# Designing a minibinder for leucine-responsive regulatory protein

The target is leucine-responsive regulatory protein, a bacterial transcription regulator.

Target sequence: MEQLDRFDRDILDIVQRDCQLKAETIAEQVGLSVSAVQRRLKRLREDGIIRAEVAVVDRKATGTSMVFIVGMEIERDNYDALAKFRLWAEKQDHIQQVYYVTGAVDLIAIITARDVEHYDDIAALIMKENPQIRRMHTNVVLRDVKLGLFVPLNAGDHSDGKA

Starting binder, 87 residues with three helices: GLEERKARARRQKRRILRKAERLMEEVGVEENPRIYKLLGEVANQALDIRVDGEEEIEEVERLLDEAEARLEAIERMARRFLRRSGR

Structure prediction before any mutation:
């Protein structure tokens, strides 16, 4: 298992902001040769550290304009319940994200839909196909305030070396 | 019967949801975030009412009536806002 060094972290910080930058540009910013950047990017992709390089789409431009944040309660003492839901949910494009959480609910899901009625249909399908879910608690998203998947890798540690 | 009452409840729920969303679109979150949020809350209230869930049909009917009455009150607020805004 290879650990990320400082250059890997700097490269990841850059490509998380713009993955279309050329290796030459990245190399100038991090202080490596172009070939070293290319080798590191190849390794980071092959090792799965860079999991995907995808376009982020504006939902409103596509007609899928609504988002719902949904808490779900699962039957206690059913250790298979989470695994069954995960396998089913992986096939559902409208279920964008699911988290197993602490607190008052067991799962939090981010669900996209064309409109409120479409979401209601999705919610009905979730309950029908997943009897281990006892209750759903919906929050209608009123506006997107901040969206992103950025992972901070340099919480000031390179700059901290100077301070 | 039960199935007829459930069918009527589903239609009522769909009506509430469609109207709330239409009013949200007309009002706009930037133009009047307060009324927009009230409409979203009614939509959320209706979404959480499960006609085919564990609740008794009498409770489902009561909750839907409550949501619909709330929507009607908010609609009056929304219509006044839209008139003052020059539609």
């Amino acid at each position: 298992m290879e650990q990320l060094d400082r250059f890997d972290r700097d490269i990841l910080d850059i490509v998380q902001r713009d993955c279309q930058l050329k290796a030459e540009t990245i190399a100038e910013q991090v202080g490596l040769s172009v070939s070293a950047v290319q080798r590191r990017l190849k390794r980071l992709r092959e090792d799965g550290i860079i999991r995907a390089e995808v376009a982020v789409v504006d939902r409103k431009a596509t007609g899928t304009s609504m988002v719902f944040i949904v808490g779900m309660e699962i039957e206690r003492d059913n250790y298979d319940a989470l695994a069954k839901f995960r396998l089913w949910a992986e096939k559902q494009d409208h279920i964008q994200q699911v988290y197993y959480v602490t607190g008052a609910v067991d799962l939090i899901a981010i669900i996209t839909a064309r409109d409120v009625e479409h979401y209601d249909d999705i919610a009905a399908l979730i309950m029908k196909e997943n009897p281990q879910i006892r209750r759903m608690h919906t929050n209608v998203v009123l506006r997107d305030v901040k969206l992103g998947l950025f992972v901070p890798l340099n919480a000031g540690d390179h700059s901290d070396g100077k301070a | 019967g039960l199935e007829e009452r459930k069918a009527r409840a589903r239609r009522q729920k769909r009506r509430i949801l469609r109207k709330a969303e239409r009013l949200m679109e007309e009002v706009g979150v930037e133009e009047n975030p307060r009324i927009y949020k009230l409409l979203g809350e009614v939509a959320n209230q209706a979404l959480d009412i499960r006609v085919d869930g564990e609740e008794e049909i009498e409770e489902v009917e009561r909750l839907l009536d409550e949501a619909e009455a709330r929507l009607e009150a908010i609609e009056r607020m929304a219509r006044r806002f839209l008139r003052r805004s020059g539609r």

The target site spans a helix carrying V116, E117 and D120, strands carrying M66, F68 and M136 to V140, and loops carrying D115, L142 and R143. All structures and changes in binding here are predicted, not measured.

Each mutant is made from the current lead, the best design so far, and compared with it. Residues below belong to the binder unless marked as the target's.

1. Q: Would V29E+Y36W strengthen the binder's grip? A: No, predicted binding stays roughly where it was. Loop residue E29 turns packing against target R143 into a salt bridge, and W36 in helix 2 rests against target L142 as tyrosine did. Meanwhile, E21 loses its packing against target D115 and V116, possibly offsetting any gain. Neither mutation is kept.

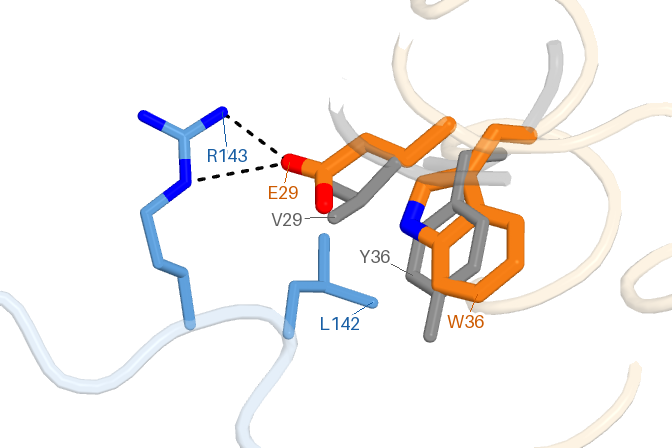
V29E+Y36W beside target L142 and R143, with old side chains gray, new ones orange and target residues blue. Only one of the repeated predictions is pictured each time, with dashes for its possible hydrogen bonds; the text goes by what most predictions agree on, which may be fewer bonds.

2. Q: Does K13I+E54D make the binder less effective? A: Yes, it is predicted to be less effective, and is dropped. K13 in helix 1 forms a salt bridge with target D120, which isoleucine cannot do, while loop residue E54 only grazes target R134. Losing the bridge is a plausible cause, but the mutant cannot be placed reliably on the target.

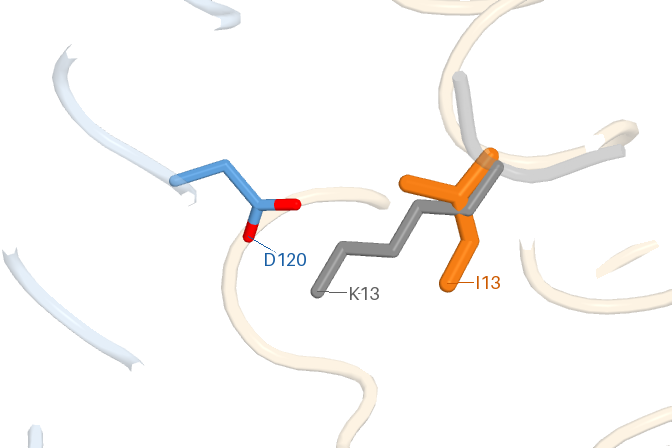
K13I beside target D120.

3. Q: How would you rate K37R+G86R for binding? A: Neutral, by prediction. In helix 2, arginine lies against target L142 as lysine did, both offering a long hydrocarbon stem. Position 86, near the chain's end, makes no lasting contact either way. The current lead stands.

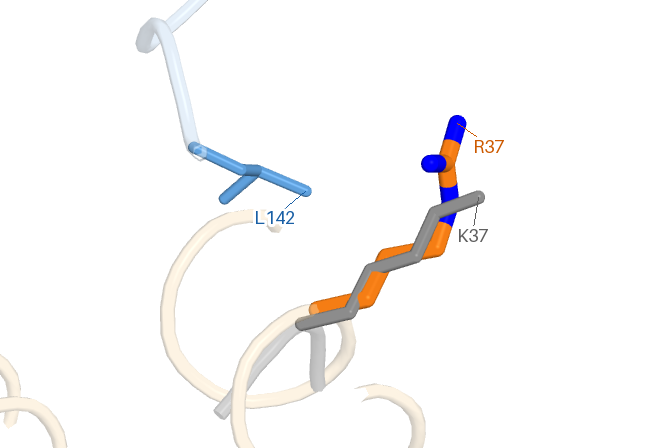
K37R beside target L142.

4. Q: What would L47A+R84A do to complex formation? A: It is predicted to be disfavoured, so both mutations are dropped. L47 in helix 2 nestles against target F68, V116, Y119 and D120, whereas R84 in helix 3 has no stable contact. Alanine may leave a gap that this design cannot compensate for, but the mutant's placement is uncertain and neither mutation is tested alone.

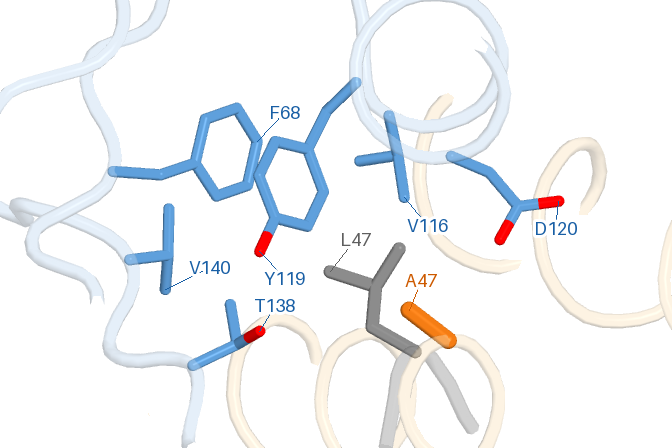
L47A among target F68, V116, Y119 and D120.

5. Q: Would A43I+N44Q tighten the grip? A: Yes, it strengthens predicted binding. In helix 2, A43 has no lasting contact, but isoleucine reaches target V116 and V140. Q44 keeps a hydrogen bond to the target backbone at T138 while losing those at N139 and V140, and D48 loses its bonds to target T138. The added hydrophobic contact may outweigh these losses. This becomes the current lead.

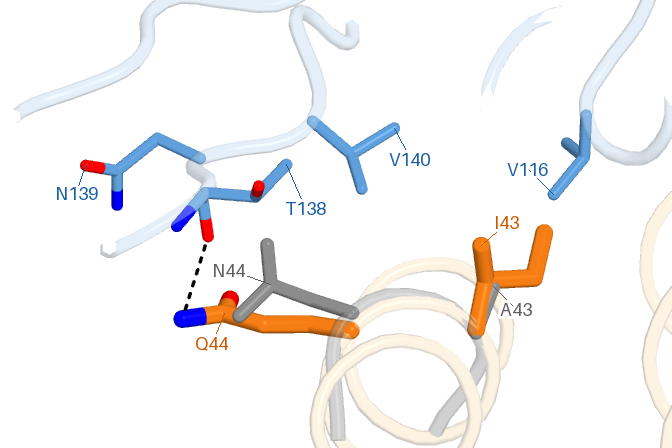
A43I+N44Q beside target V116, T138, N139 and V140.

6. Q: Does E21Q+R50W render the binder less effective? A: No, it is predicted to be more effective. In helix 1, Q21 removes a negative charge near target D115, keeps the hydrogen bond to target V116's backbone and adds contact with target M66. Loop residue R50 no longer holds its starting salt bridge with target D120, whereas tryptophan covers target A123, M127 and M136. Burying that nonpolar patch plausibly helps. Both mutations are kept.

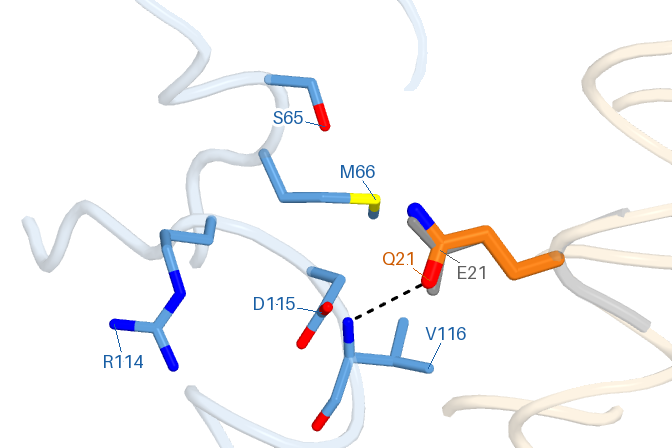
E21Q beside target M66, D115 and V116.

7. Q: How does L17I+K37T rate as a modification? A: Harmful to predicted binding. I17 in helix 1 still meets target V116 but trades target D120 for E117, and T37 still touches target L142. Q21 loses target M66, while L47 regains contact with target V116. Both new residues are beta-branched, which may suit these helices poorly. Neither is kept.

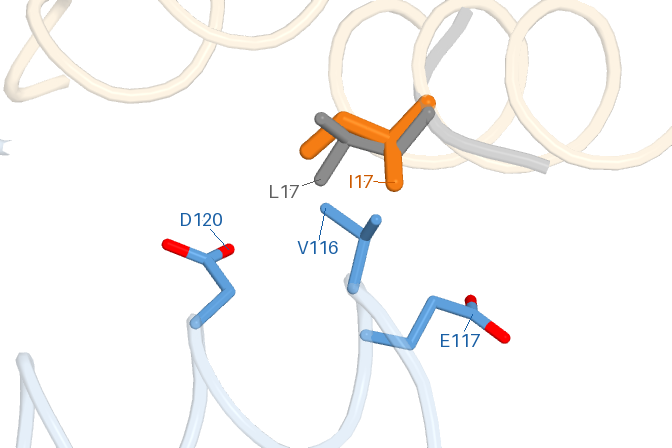
L17I beside target V116, E117 and D120.

8. Q: What do you predict for complex formation with K37L+D48N? A: It is predicted to be about the same. Leucine preserves the contact with target L142. In helix 2, D48 only brushes the target strand, whereas N48 hydrogen-bonds to target T138's backbone. Q44 stops packing against that threonine, perhaps cancelling the benefit. The current lead stays.

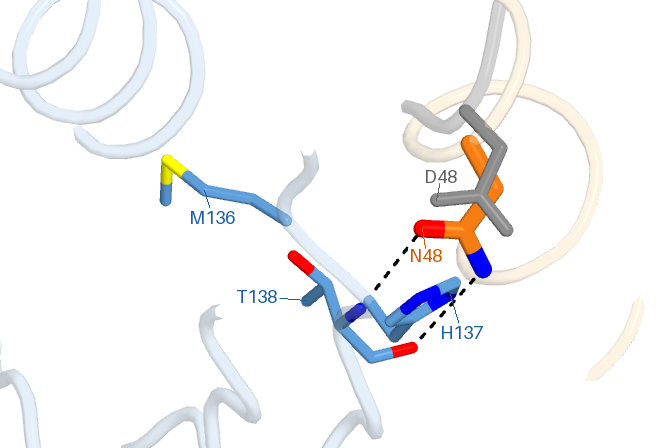
D48N beside target M136, H137 and T138.

9. Q: Would L17F+Q21N strengthen the hold on the target? A: No, it greatly weakens the predicted grip. F17 keeps target V116 and D120 and adds target E117, but the shorter N21 loses the backbone bond to target V116 and most of its packing. L47 gains target T138, while I43 loses target V140. Reduced reach at 21, extra bulk at 17, or both may be responsible. The mutant is discarded.

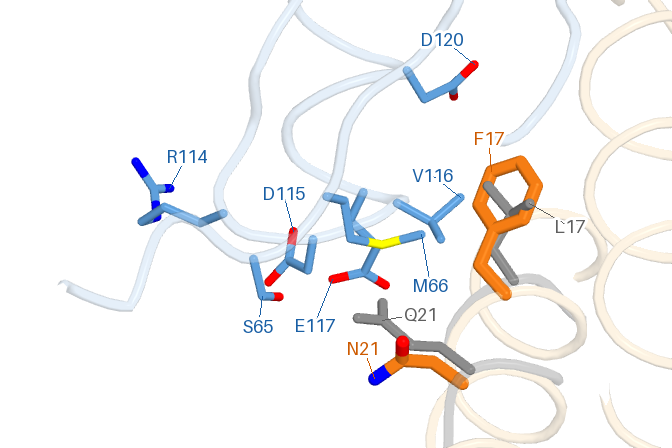
L17F+Q21N beside target M66, D115, V116, E117 and D120.

10. Q: Does M24L+E30Y+I43V leave the binder less effective? A: Yes, far less effective in the prediction. L24 in helix 1 loses methionine's faint contact with target L142. In the loop, Y30 replaces a salt bridge to target R143 with a hydrogen bond and packing. V43 still reaches target V116 and V140, but Q21 loses target M66. Lost charge pairing and a looser fit could both contribute. None is kept.

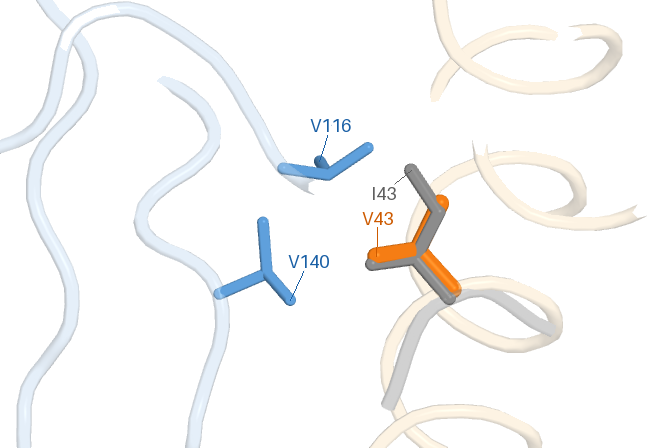
I43V beside target V116 and V140.

11. Q: How would you rate L17F+G40W+D48V? A: Very harmful to predicted binding, so it is dropped. G40 in helix 2 skims target V140 and L142, probably leaving little room for tryptophan. F17 adds bulk where leucine meets target V116 and D120, and V48 removes a polar group near target T138. With no dependable model of this complex, the cause remains unsettled.

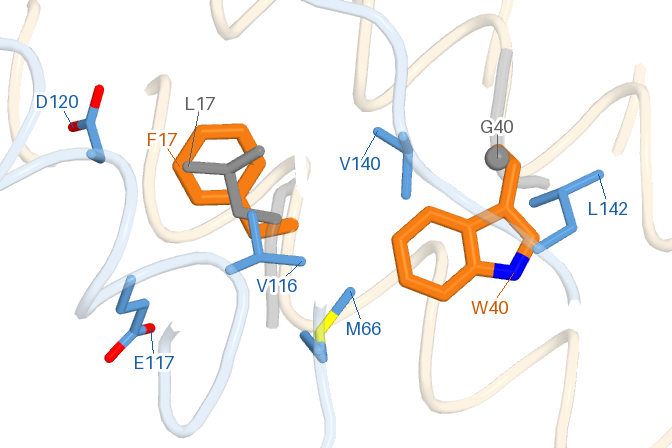
L17F+G40W among target M66, V116, D120, V140 and L142.

12. Q: How would Q21E+K37R affect complex formation? A: It is predicted to be essentially unaffected. E21 brings back the like charge near target D115 and loses target M66, yet keeps the backbone bond to target V116. R37 retains target L142, and L47 regains target V116. This tolerated reversal suggests that W50 supplies much of the gain in mutant 6. The current lead stands.

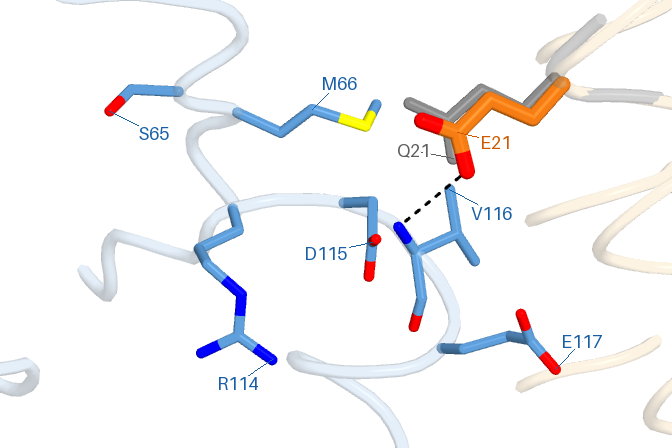
Q21E beside target M66, D115 and V116.

13. Q: Would Q21L+K37I improve the grip? A: No, predicted binding is much weaker, and no reliable bound arrangement emerges. Leucine's side chain cannot hydrogen-bond to target V116's backbone, echoing the loss in mutant 9. However, I37 also puts a beta-branched residue at the position facing target L142, as in mutant 7, so either could matter. Both are dropped.

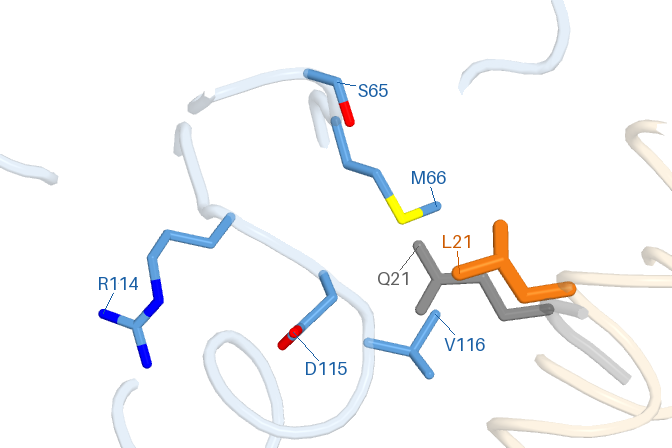
Q21L beside target M66, D115 and V116.

14. Q: Does L47K+W50F make binding less effective? A: Yes, it is predicted to be far less effective. Lysine brings a charge to where leucine meets target F68, Y119 and D120, and phenylalanine offers less surface than tryptophan for target A123, M127 and M136. Burying a charge and shrinking the ring could both be costly, though the mutant's placement is uncertain. Neither is kept.

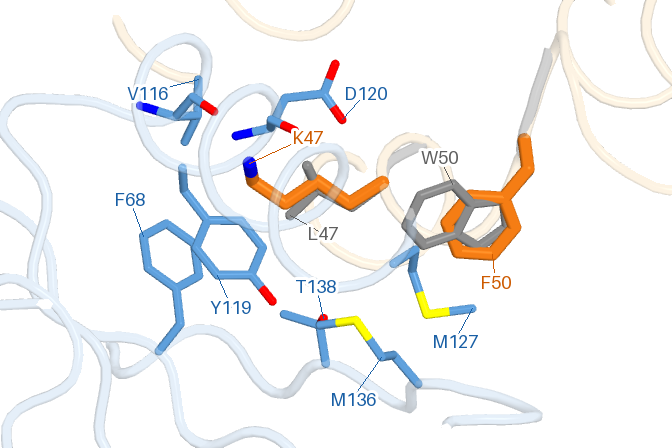
L47K+W50F laid onto the current lead's pose, beside target F68, Y119, D120, M127 and M136.

15. Q: How does V29I+E30D+M77E rate? A: Beneficial to predicted binding. In the loop, the larger I29 turns a glancing touch into packing against target L142 and R143, while D30 preserves the salt bridge to that arginine. Position 77 in helix 3 has no lasting contact either way. The fuller packing is a plausible explanation, though it is not isolated. All three join the current lead.

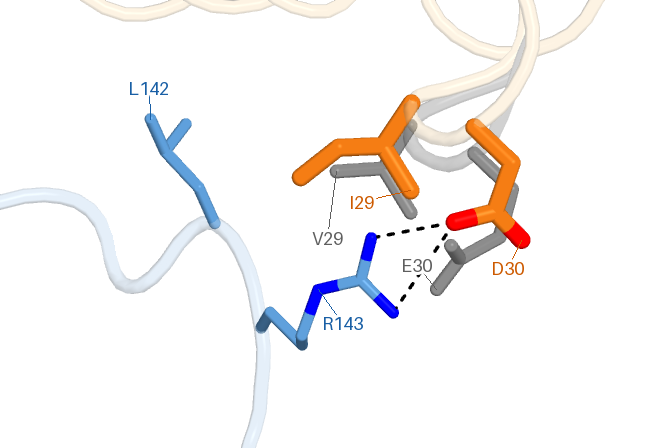
V29I+E30D beside target L142 and R143.

16. Q: What would R14K+D30T+Q44V do to complex formation? A: It is predicted to be strongly disfavoured. In helix 1, R14 lies against target E117, which K14 scarcely reaches. T30 gives up the salt bridge to target R143, and I29 loses target L142. V44 exchanges the hydrogen bond to target T138's backbone for contact with target V140. These losses probably add up, and the mutant is discarded.

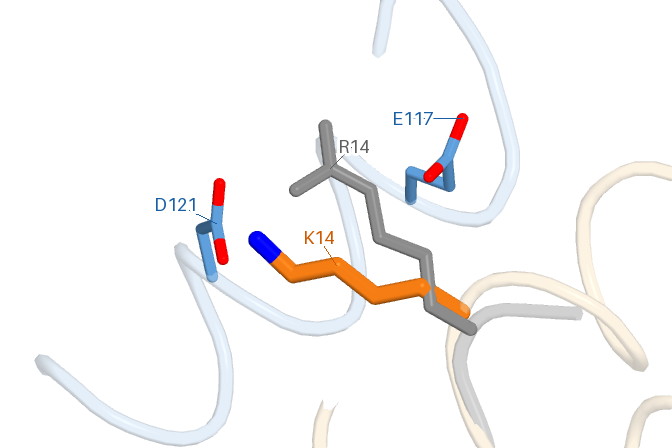
R14K beside target E117 and D121.

17. Q: Would Q44N+L47A strengthen the grip? A: Yes, it strengthens predicted binding. N44 lies along target T138 and N139 and hydrogen-bonds to target V140's backbone. A47 trades target F68, Y119 and D120 for T138, and D48 regains its bonds to that threonine and its contact with target H137. I43 loses target V140, and W50 loses target A123 and M136. The smaller residues may let helix 2 settle against the strand. Unlike in mutant 4, L47A has I43 and W50 as neighbours and R84 intact, which may explain the different result. Both mutations are kept.

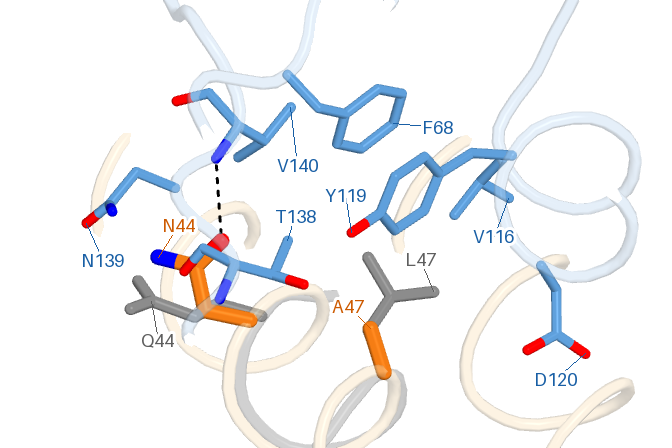
Q44N+L47A among target F68, Y119, D120, T138, N139 and V140.

Mutant 17 is the best design overall, with far better predicted binding than the start. It carries E21Q+V29I+E30D+A43I+L47A+R50W+M77E, with position 44 back to asparagine.

Final sequence: GLEERKARARRQKRRILRKAQRLMEEVGIDENPRIYKLLGEVINQAADIWVDGEEEIEEVERLLDEAEARLEAIEREARRFLRRSGR

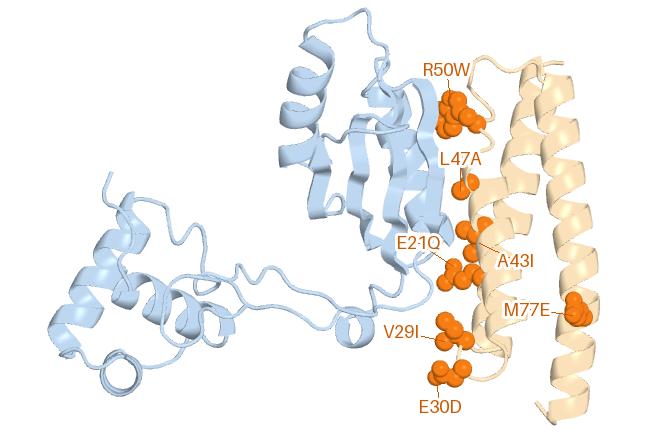
The final complex, with the target pale blue, the binder pale orange and side chains that differ from the start as orange spheres.

The predictions favour a binder that meets the target's acidic helix with positive charge: K13, R14 and R18 together engage target E117, D120 and D121. Target R143 calls for an acid at position 30. Position 21 appears to need a long polar side chain, glutamine or glutamate, that reaches target V116's backbone, while N44 and D48 supply hydrogen bonds along the target strand.

The favoured nonpolar contacts are L17 and I43 against target V116, I29 against target L142 and R143, and W50 against target A124 and M127. The preferred size at 47 seems to depend on its neighbours, and position 37 accepts lysine, arginine or leucine.

The predictions caution against bulky rings at 17 or 40, beta-branching at 17 or 37, a short or nonpolar residue at 21, lysine at 47, and removing the charge at 13 or 30. Each warning is tentative, because it comes from mutations made in combination.